The target was ribosomal protein S6 from Glaucocystis, and the binder was a nanobody.

Target sequence: MSITTLKKLQNLNDYETVYILKPDLTASSIMEDIQKYQSLLLEKGADKFIIQNRGKCELVNPVNKFTYGVYVQMNYKAEGKIISLLEKALRLNENVLRFLTIKK

Starting nanobody, numbered, like the target, sequentially along the chain: QVQLVETGGGLVQAGGSLRLSCVASGGTSSIWRMGWFRQAPGKERDFVAGIIIGLGIKYYQDSVKGRFTISRDNAKNTVYLQMNSLKPEDTAVYYCKAEPLLSSSGESSGDVWGRGTLVTVSS

Predicted starting complex, target first:
Amino acid sequence: MSITTLKKLQNLNDYETVYILKPDLTASSIMEDIQKYQSLLLEKGADKFIIQNRGKCELVNPVNKFTYGVYVQMNYKAEGKIISLLEKALRLNENVLRFLTIKK
Amino acid sequence: QVQLVETGGGLVQAGGSLRLSCVASGGTSSIWRMGWFRQAPGKERDFVAGIIIGLGIKYYQDSVKGRFTISRDNAKNTVYLQMNSLKPEDTAVYYCKAEPLLSSSGESSGDVWGRGTLVTVSS
Repeated sequence: MSITTLKKLQNLNDYETVYILKPDLTASSIMEDIQKYQSLLLEKGADKFIIQNRGKCELVNPVNKFTYGVYVQMNYKAEGKIISLLEKALRLNENVLRFLTIKK
Repeated sequence: QVQLVETGGGLVQAGGSLRLSCVASGGTSSIWRMGWFRQAPGKERDFVAGIIIGLGIKYYQDSVKGRFTISRDNAKNTVYLQMNSLKPEDTAVYYCKAEPLLSSSGESSGDVWGRGTLVTVSS
């Protein structure tokens, strides 16, 4: 194991990312998006994933005209620098209505 | 340190309604998620409803959707659970939970629980 790998393990933080998908997506489309973000993070050294599809949620202030969405919660360990990459991918995906990342 | 106090529990007939309140005090500006959980006698604590303050979303356990409504009064740091069409299986101690952005002291894992309020629904 390289010294760079050991330093990455020492720099891993606990994160929770919540993202809300369009309510009209098929189950397979939802799974594809979930797998896409998990794979992106895995490729960059994240681990310890717990991913939950929490189902339909109500949007209190429907700015983009949706009143409901699909709530996905993803808990993981990652380097902080990868979060900007994840959030860029989330912003570019038209299926993603909202997202928030919390460092725990 | 955040502290939570639940009120509004009591005895109610099936089909009736109750409104639970959870008042948060101390360090509350860092709370990003709040929710309600319940524990029936001899059972584990189960999720009921949640609100993510920063995203403006509400979400519910399937068994309470359409009957329960979670809401928040930002000015009073208070979260409510309006419970309608109550059933005997809703009988439990209801707990409020708050999740702060930062773990404060080493006394907790970051999540804070209230003491609970008993709801009894009679047939």

None of the binding effects below was measured; structures and affinities alike were computed.

## Trial 1: I52V + G56A + I57H

Variant I52V + G56A + I57H on the binder: predicted affinity decreased relative to the incumbent, here the starting design, which was kept. All three positions lie in CDR2. Ile52 had packed against the target's Val18 and Tyr71, Gly56 had paired backbone to backbone with Val60, and Ile57 had covered Ile20, Cys57 and Leu59. The variant's new contacts could not be modelled reliably. One possible reason is that polar histidine suited the greasy patch under position 57 poorly.

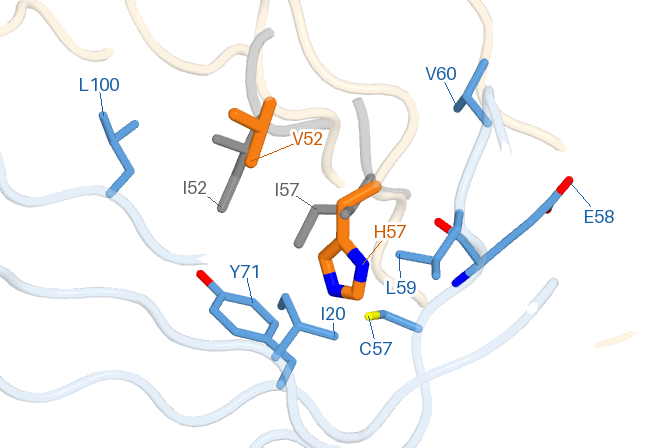
Close-up of I52V and I57H laid onto the earlier pose, with the old side chains in gray, the new ones in orange and target residues, including Ile20, Cys57, Leu59 and Tyr71, in blue. The close-ups each come from a single predicted structure, whose polar contacts are dashed; the text follows the consensus of the predictions, so the two can differ.

## Trial 2: I52L + I57M + Y59L

With I52L + I57M + Y59L in CDR2, binding was predicted to deteriorate versus the incumbent, and the starting design stayed in place. Ile52 and Tyr59 had both packed on the target's Tyr71, and Ile57 on Ile20, Cys57 and Leu59. No dependable pose emerged for the variant. Every replacement was still hydrophobic, so greasiness alone was apparently not enough; side-chain shape may also have mattered.

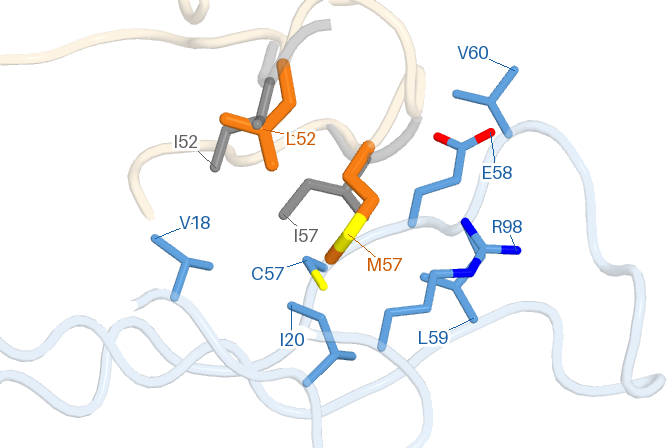
Close-up of I52L and I57M laid onto the earlier pose, near the target's Val18, Ile20, Cys57 and Leu59.

## Trial 3: T28I

In the T28I variant, the binder's hold on the target was predicted to be weaker, so the mutation was not carried forward. Thr28, in CDR1, had no steady contact with the target, and the model gave no trustworthy position for Ile28. The contacts therefore do not explain the result.

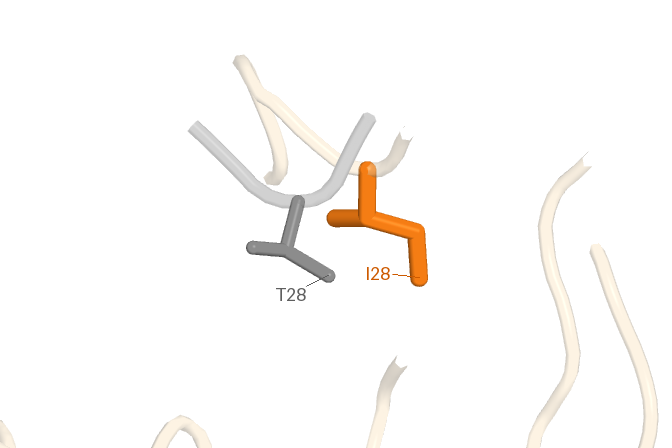
Close-up of T28I laid onto the earlier pose, where no target residue is close enough to be drawn.

## Trial 4: L55Y + I57M + L101R

Where L55Y + I57M + L101R was made, this binder's predicted affinity slipped, and the incumbent was again retained. In CDR2, Leu55 had packed on the target's Leu100 and used its backbone to hydrogen-bond Arg98, while Ile57 had covered Ile20, Cys57 and Leu59. In CDR3, Leu101 had rested on Ile102. The replacement contacts remained unresolved. Charged arginine facing hydrophobic Ile102 may have contributed, but the trial did not separate the three mutations.

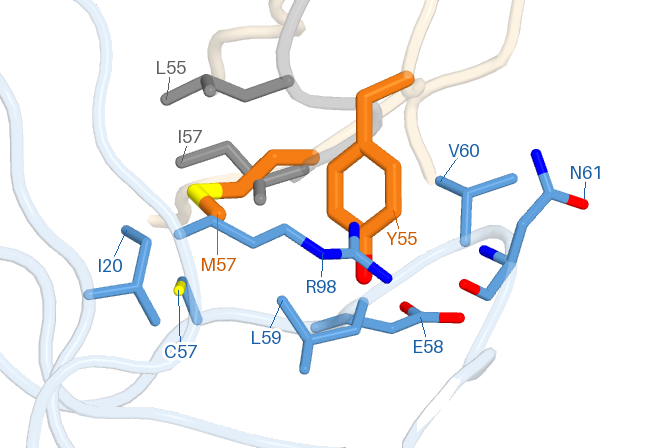
Close-up of L55Y and I57M laid onto the earlier pose, near the target's Ile20, Cys57, Leu59 and Arg98.

## Trial 5: R33Y + L55K + G56D

Introduced into the binder, R33Y + L55K + G56D gave a predicted affinity that was compromised, leaving the starting design as the incumbent. Arg33, in CDR1, had formed a salt bridge with the target's Glu16 and hydrogen bonds to Tyr71 and Gln73, though it also lay near the like-charged Lys104. In CDR2, Leu55 had packed on Leu100 and Gly56 had paired with the backbone of Val60. The variant's own interface was uncertain. Tyrosine cannot replace arginine's positive charge beside Glu16, which may be part of the reason.

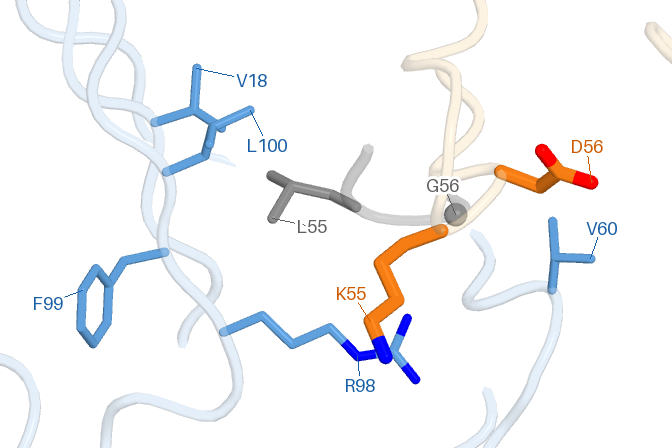
Close-up of L55K and G56D laid onto the earlier pose, near the target's Val18, Val60, Arg98 and Leu100.

## Trial 6: K58I

With K58I made, binding to the target was predicted to be better, and the variant became the new incumbent. Lys58, in CDR2, had paired backbone to backbone with the target's Glu58 and packed on Glu58 and Val60. Ile58 kept the backbone pairing and the packing on Val60. Elsewhere, the binder's Trp32 gained a contact with Leu100. A plausible reason is that isoleucine matched hydrophobic Val60 better than charged lysine did.

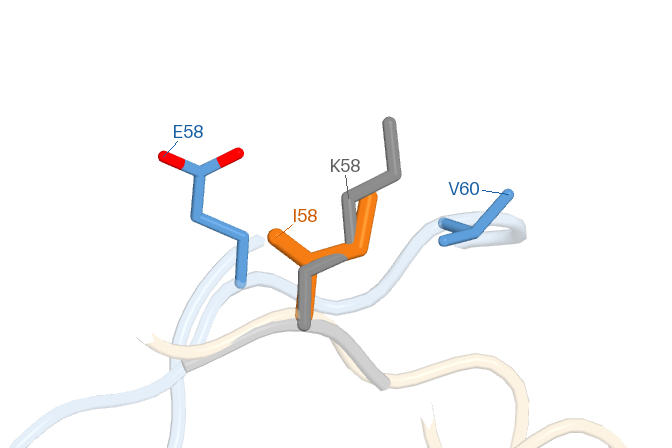
Close-up of K58I beside the target's Glu58 and Val60.

## Trial 7: E99L

Variant E99L on the binder: predicted affinity decreased greatly relative to the incumbent, so the K58I design was kept. Glu99, in CDR3, had formed a salt bridge with the target's Lys104. Leucine carries no charge and could not have maintained it, the likeliest reason for the large loss, although the contacts of Leu99 were not modelled with confidence.

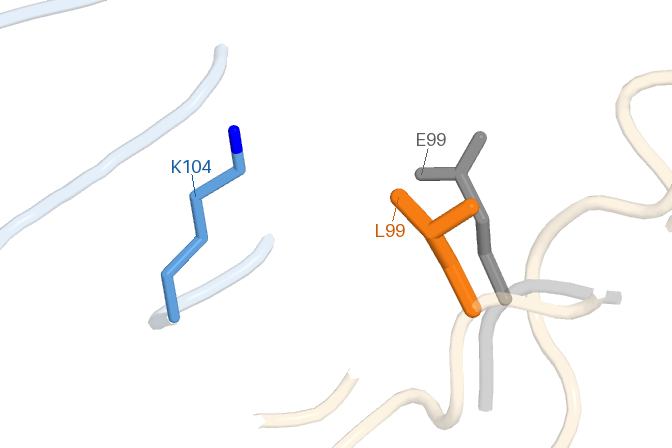
Close-up of E99L beside the target's Lys104.

## Trial 8: I57A + L102F + S105R

With I57A + L102F + S105R, binding was predicted to deteriorate sharply versus the incumbent, which was left unchanged. In CDR2, Ile57 now packed on the target's Ile20, Cys57 and Tyr71. In CDR3, Leu102 packed on Lys104, while Ser105 had no steady contact. The new arrangement could not be resolved. Alanine's small side chain may have left the patch under position 57 poorly covered, but the trial did not isolate that effect.

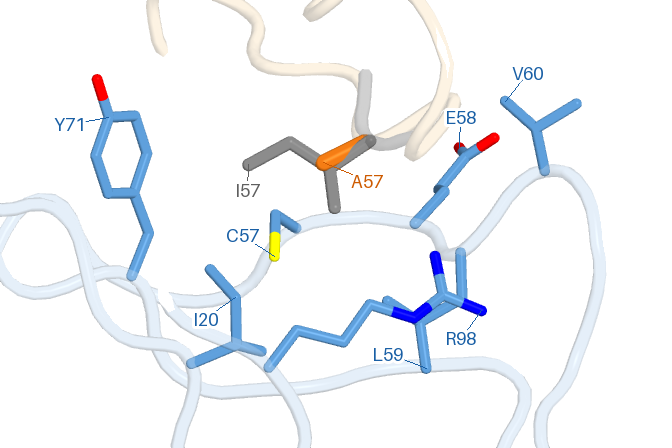
Close-up of I57A laid onto the earlier pose, near the target's Ile20, Cys57, Leu59 and Tyr71.

## Trial 9: L55K + G56F + I58T

In the L55K + G56F + I58T variant, the binder's hold on the target was predicted to be much weaker, and the K58I design remained the incumbent. All three mutations fell in CDR2. Leu55 had packed on the target's Val18, Arg98, Phe99 and Leu100, with a backbone hydrogen bond to Arg98. Gly56 and Ile58 had paired through their backbones with Val60 and Glu58, respectively. The variant's contacts were indeterminate. Lysine at 55 would have brought a positive charge towards Arg98, a possible source of repulsion.

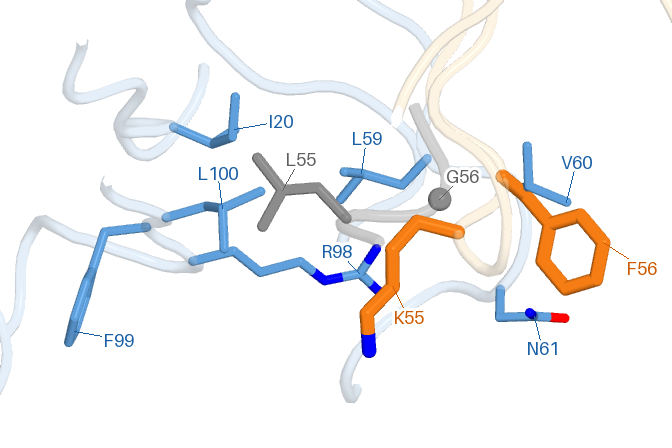
Close-up of L55K and G56F laid onto the earlier pose, near the target's Val60, Arg98, Phe99 and Leu100.

## Trial 10: L55I + G56P + L102I

Where L55I + G56P + L102I was made, this binder's predicted affinity slipped by a large margin, and the mutations were discarded. Leu55 had packed on the target's Val18, Arg98, Phe99 and Leu100, Gly56 had paired with the backbone of Val60, and Leu102 in CDR3 had packed on Lys104. The replacements had no firmly modelled contacts. Proline's rigid ring may have disturbed the backbone pairing at position 56, though the three effects cannot be separated.

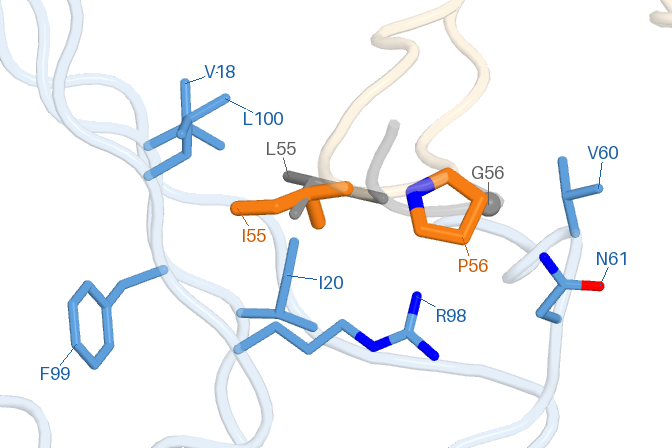
Close-up of L55I and G56P near the target's Val18, Val60, Arg98, Phe99 and Leu100.

## Trial 11: L55V + G56I + I58V

Introduced into the binder, L55V + G56I + I58V gave a predicted affinity that was severely compromised, so the incumbent did not change. These CDR2 positions had supplied Leu55's packing on the target's Val18, Phe99 and Leu100 and the backbone pairing of Gly56 and Ile58 with Val60 and Glu58. The model offered no secure replacement for these contacts. All three new side chains were hydrophobic; the added bulk at Gly56 may have been harder to accommodate.

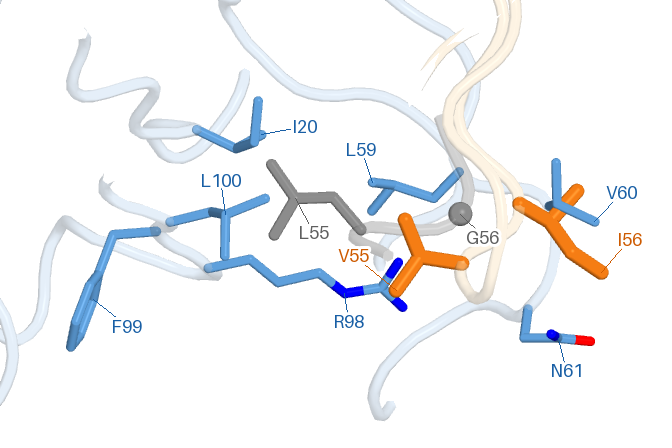
Close-up of L55V and G56I laid onto the earlier pose, near the target's Val60, Arg98, Phe99 and Leu100.

## Trial 12: R33I + I58Y + Y59F

With R33I + I58Y + Y59F made, binding to the target was predicted to be far poorer, and the K58I design stood. Arg33 had bridged to the target's Glu16 and hydrogen-bonded Tyr71 and Gln73, despite the nearby positive charges of Arg54 and Lys104. Ile58 had packed on Val60, and Tyr59 on Tyr71. The variant's contacts stayed unclear. Isoleucine at 33 could not have maintained the salt bridge, one likely contributor among the three changes.

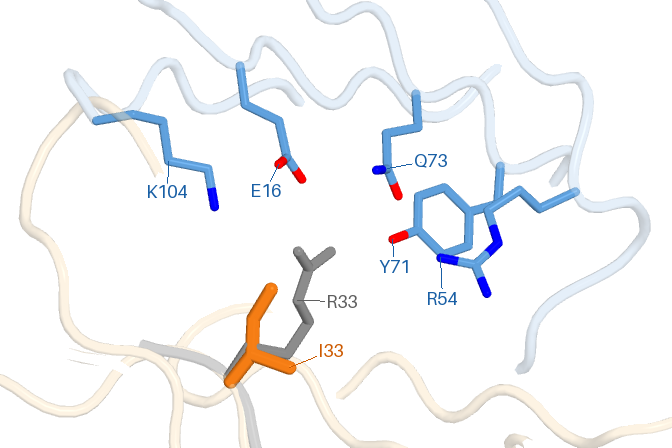
Close-up of R33I laid onto the earlier pose, near the target's Glu16, Arg54, Tyr71, Gln73 and Lys104.

## Trial 13: I57A

Variant I57A on the binder: predicted affinity decreased greatly relative to the incumbent, and Ile57 was retained. This CDR2 side chain had packed on the target's Ile20, Cys57 and Tyr71. Although Ala57 had no reliably modelled contacts, the single mutation isolated the change at this position. Alanine is hydrophobic but small, so lost packing is the likely reason.

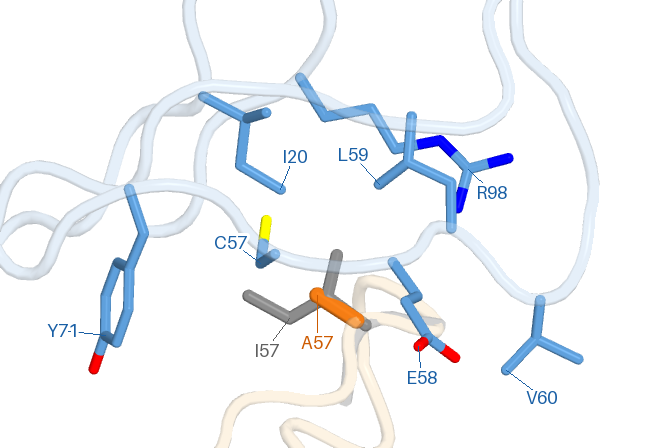
Close-up of I57A near the target's Ile20, Cys57, Leu59 and Tyr71.

## Trial 14: I52P

With I52P in CDR2, binding was predicted to deteriorate strongly versus the incumbent, so Ile52 was kept. It had packed on the target's Val18 and Tyr71, whereas Pro52 could not be placed confidently. Proline's compact, rigid ring probably could not reproduce that packing.

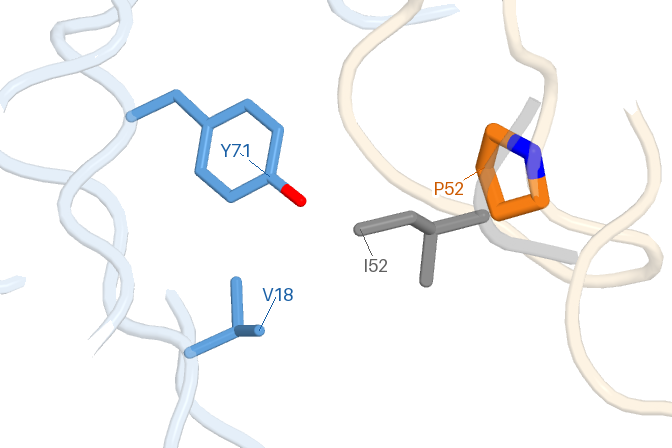
Close-up of I52P laid onto the earlier pose, near the target's Val18 and Tyr71.

## Trial 15: W32Y + G54P + S108K

In the W32Y + G54P + S108K variant, the binder's hold on the target was predicted to be much stronger, and all three mutations entered the new incumbent alongside K58I. In CDR1, Trp32 had packed on the target's Leu100 and Ile102; Tyr32 kept both contacts and added packing and a hydrogen bond to Glu16. In CDR2, Gly54 had made no steady contact, whereas Pro54 packed on Leu100. Position 108, in CDR3, touched nothing steadily before or after. Tyrosine's pairing of an aromatic ring with a polar hydroxyl may have suited this mixed surface, but the gain belongs to the combination.

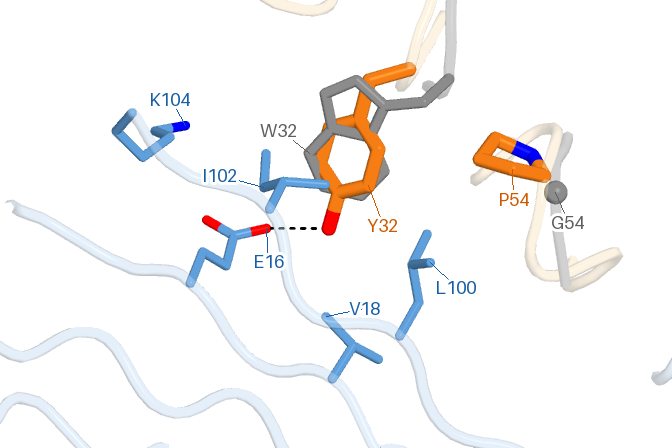
Close-up of W32Y and G54P near the target's Glu16, Leu100, Ile102 and Lys104.

## Trial 16: I57A + P100R + E107L

Where I57A + P100R + E107L was made, this binder's predicted affinity slipped far below that of the new incumbent, which was retained. Ala57 kept only marginal contact with the target's Ile20, Cys57, Glu58 and Leu59. The CDR3 positions 100 and 107 had no steady contact before or after. Tyr32 lost its contacts with Glu16 and Leu100, gaining a hydrogen bond to Lys104. Alanine's smaller size probably weakened the packing at position 57.

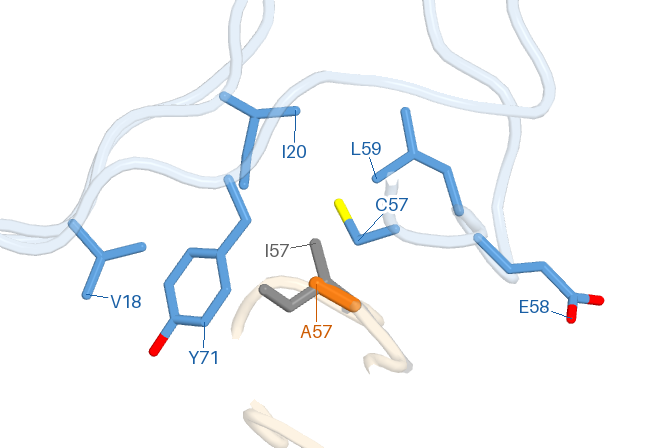
Close-up of I57A near the target's Ile20, Cys57, Glu58, Leu59 and Tyr71.

## Trial 17: I57S

Introduced into the binder, I57S gave a predicted affinity that was badly compromised, and the incumbent was unchanged. Ile57 had packed on the target's Ile20, Cys57 and Tyr71; the contacts of Ser57 were not established. Serine is both smaller and more polar than isoleucine, a poor match for this largely hydrophobic patch.

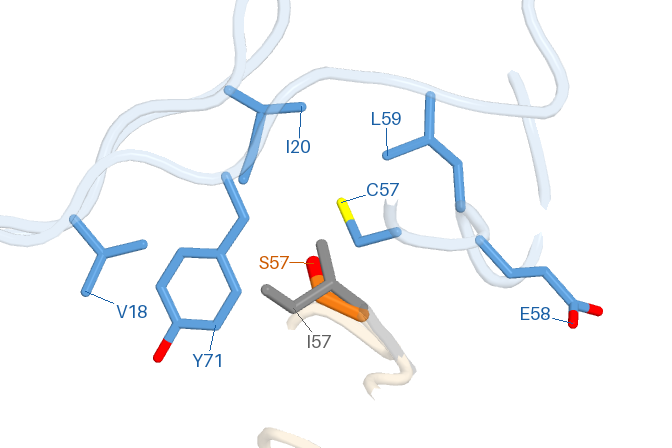
Close-up of I57S laid onto the earlier pose, near the target's Ile20, Cys57, Leu59 and Tyr71.

## Trial 18: T28I + I57A + P100I

With T28I + I57A + P100I made, binding to the target was predicted to be poorer, and the mutations were not adopted. Positions 28 and 100 made no steady contact in either version. Ala57 only grazed the target's Ile20, Cys57, Glu58 and Leu59, while Tyr32 again lost its contacts with Glu16 and Leu100. Reduced packing by alanine is the likeliest reason, though the other mutations may have contributed.

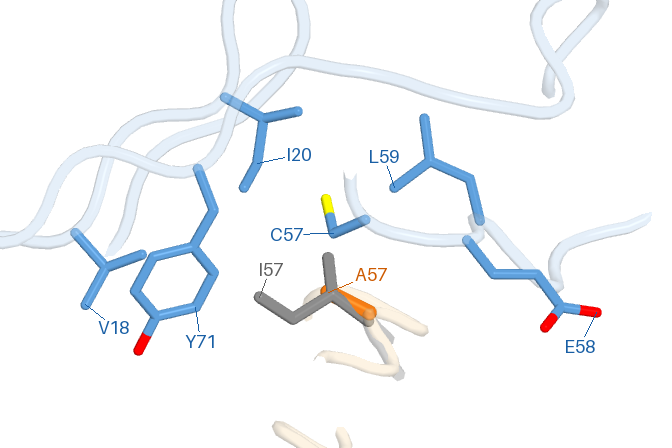
Close-up of I57A near the target's Ile20, Cys57, Glu58, Leu59 and Tyr71.

## The final design

The best design overall was the incumbent from trial 15, carrying W32Y, G54P, K58I and S108K. It was predicted to bind far better than the starting design, with moderate confidence in its modelled interface.

Final nanobody sequence: QVQLVETGGGLVQAGGSLRLSCVASGGTSSIYRMGWFRQAPGKERDFVAGIIIPLGIIYYQDSVKGRFTISRDNAKNTVYLQMNSLKPEDTAVYYCKAEPLLSSSGEKSGDVWGRGTLVTVSS

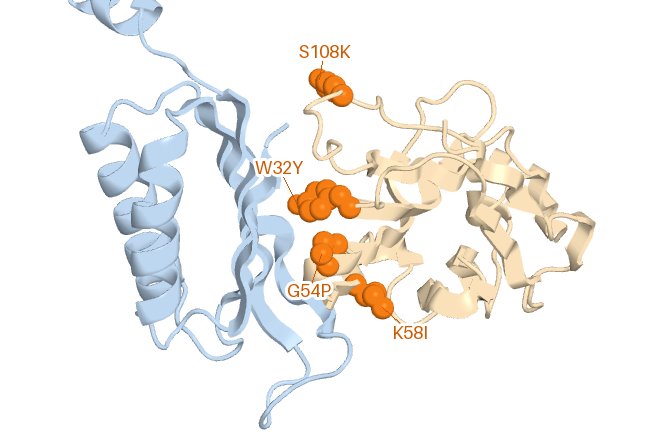
The whole final complex, with the target in pale blue, the binder in pale orange and the side chains that differ from the start as orange spheres.

## What this target wants from a binder

The predictions favored a hydrophobic CDR2 surface flanked by well-placed charges. Position 57 gave the clearest lesson: isoleucine covered the target's Ile20, Cys57 and Tyr71, and alanine and serine each failed as single mutations. Histidine and methionine also fared worse, but only in combinations. Position 52 favored isoleucine against Val18 and Tyr71; proline alone was strongly disfavored, while valine and leucine were tested only with other changes.

Position 58 favored isoleucine over lysine beside Val60. Leu55 and Gly56 were best left alone, although their replacements were never tested singly. The same caution applies to Tyr59, which packed on the target's Tyr71.

Among the charged positions, Glu99 was strongly favored opposite Lys104, as its single replacement by leucine showed. Arg33 probably mattered opposite Glu16, but its replacements always came with other mutations. Tyr32 and Pro54 gave favorable modelled contacts around Glu16, Leu100 and Ile102, yet their separate contributions, and that of Lys108, remain unknown.

The predictions thus advise against shrinking Ile57, removing the charge at Glu99 or placing proline at position 52. They also caution against assuming that a position without contacts is free to change: T28I alone was predicted to weaken binding, for reasons the contacts did not reveal.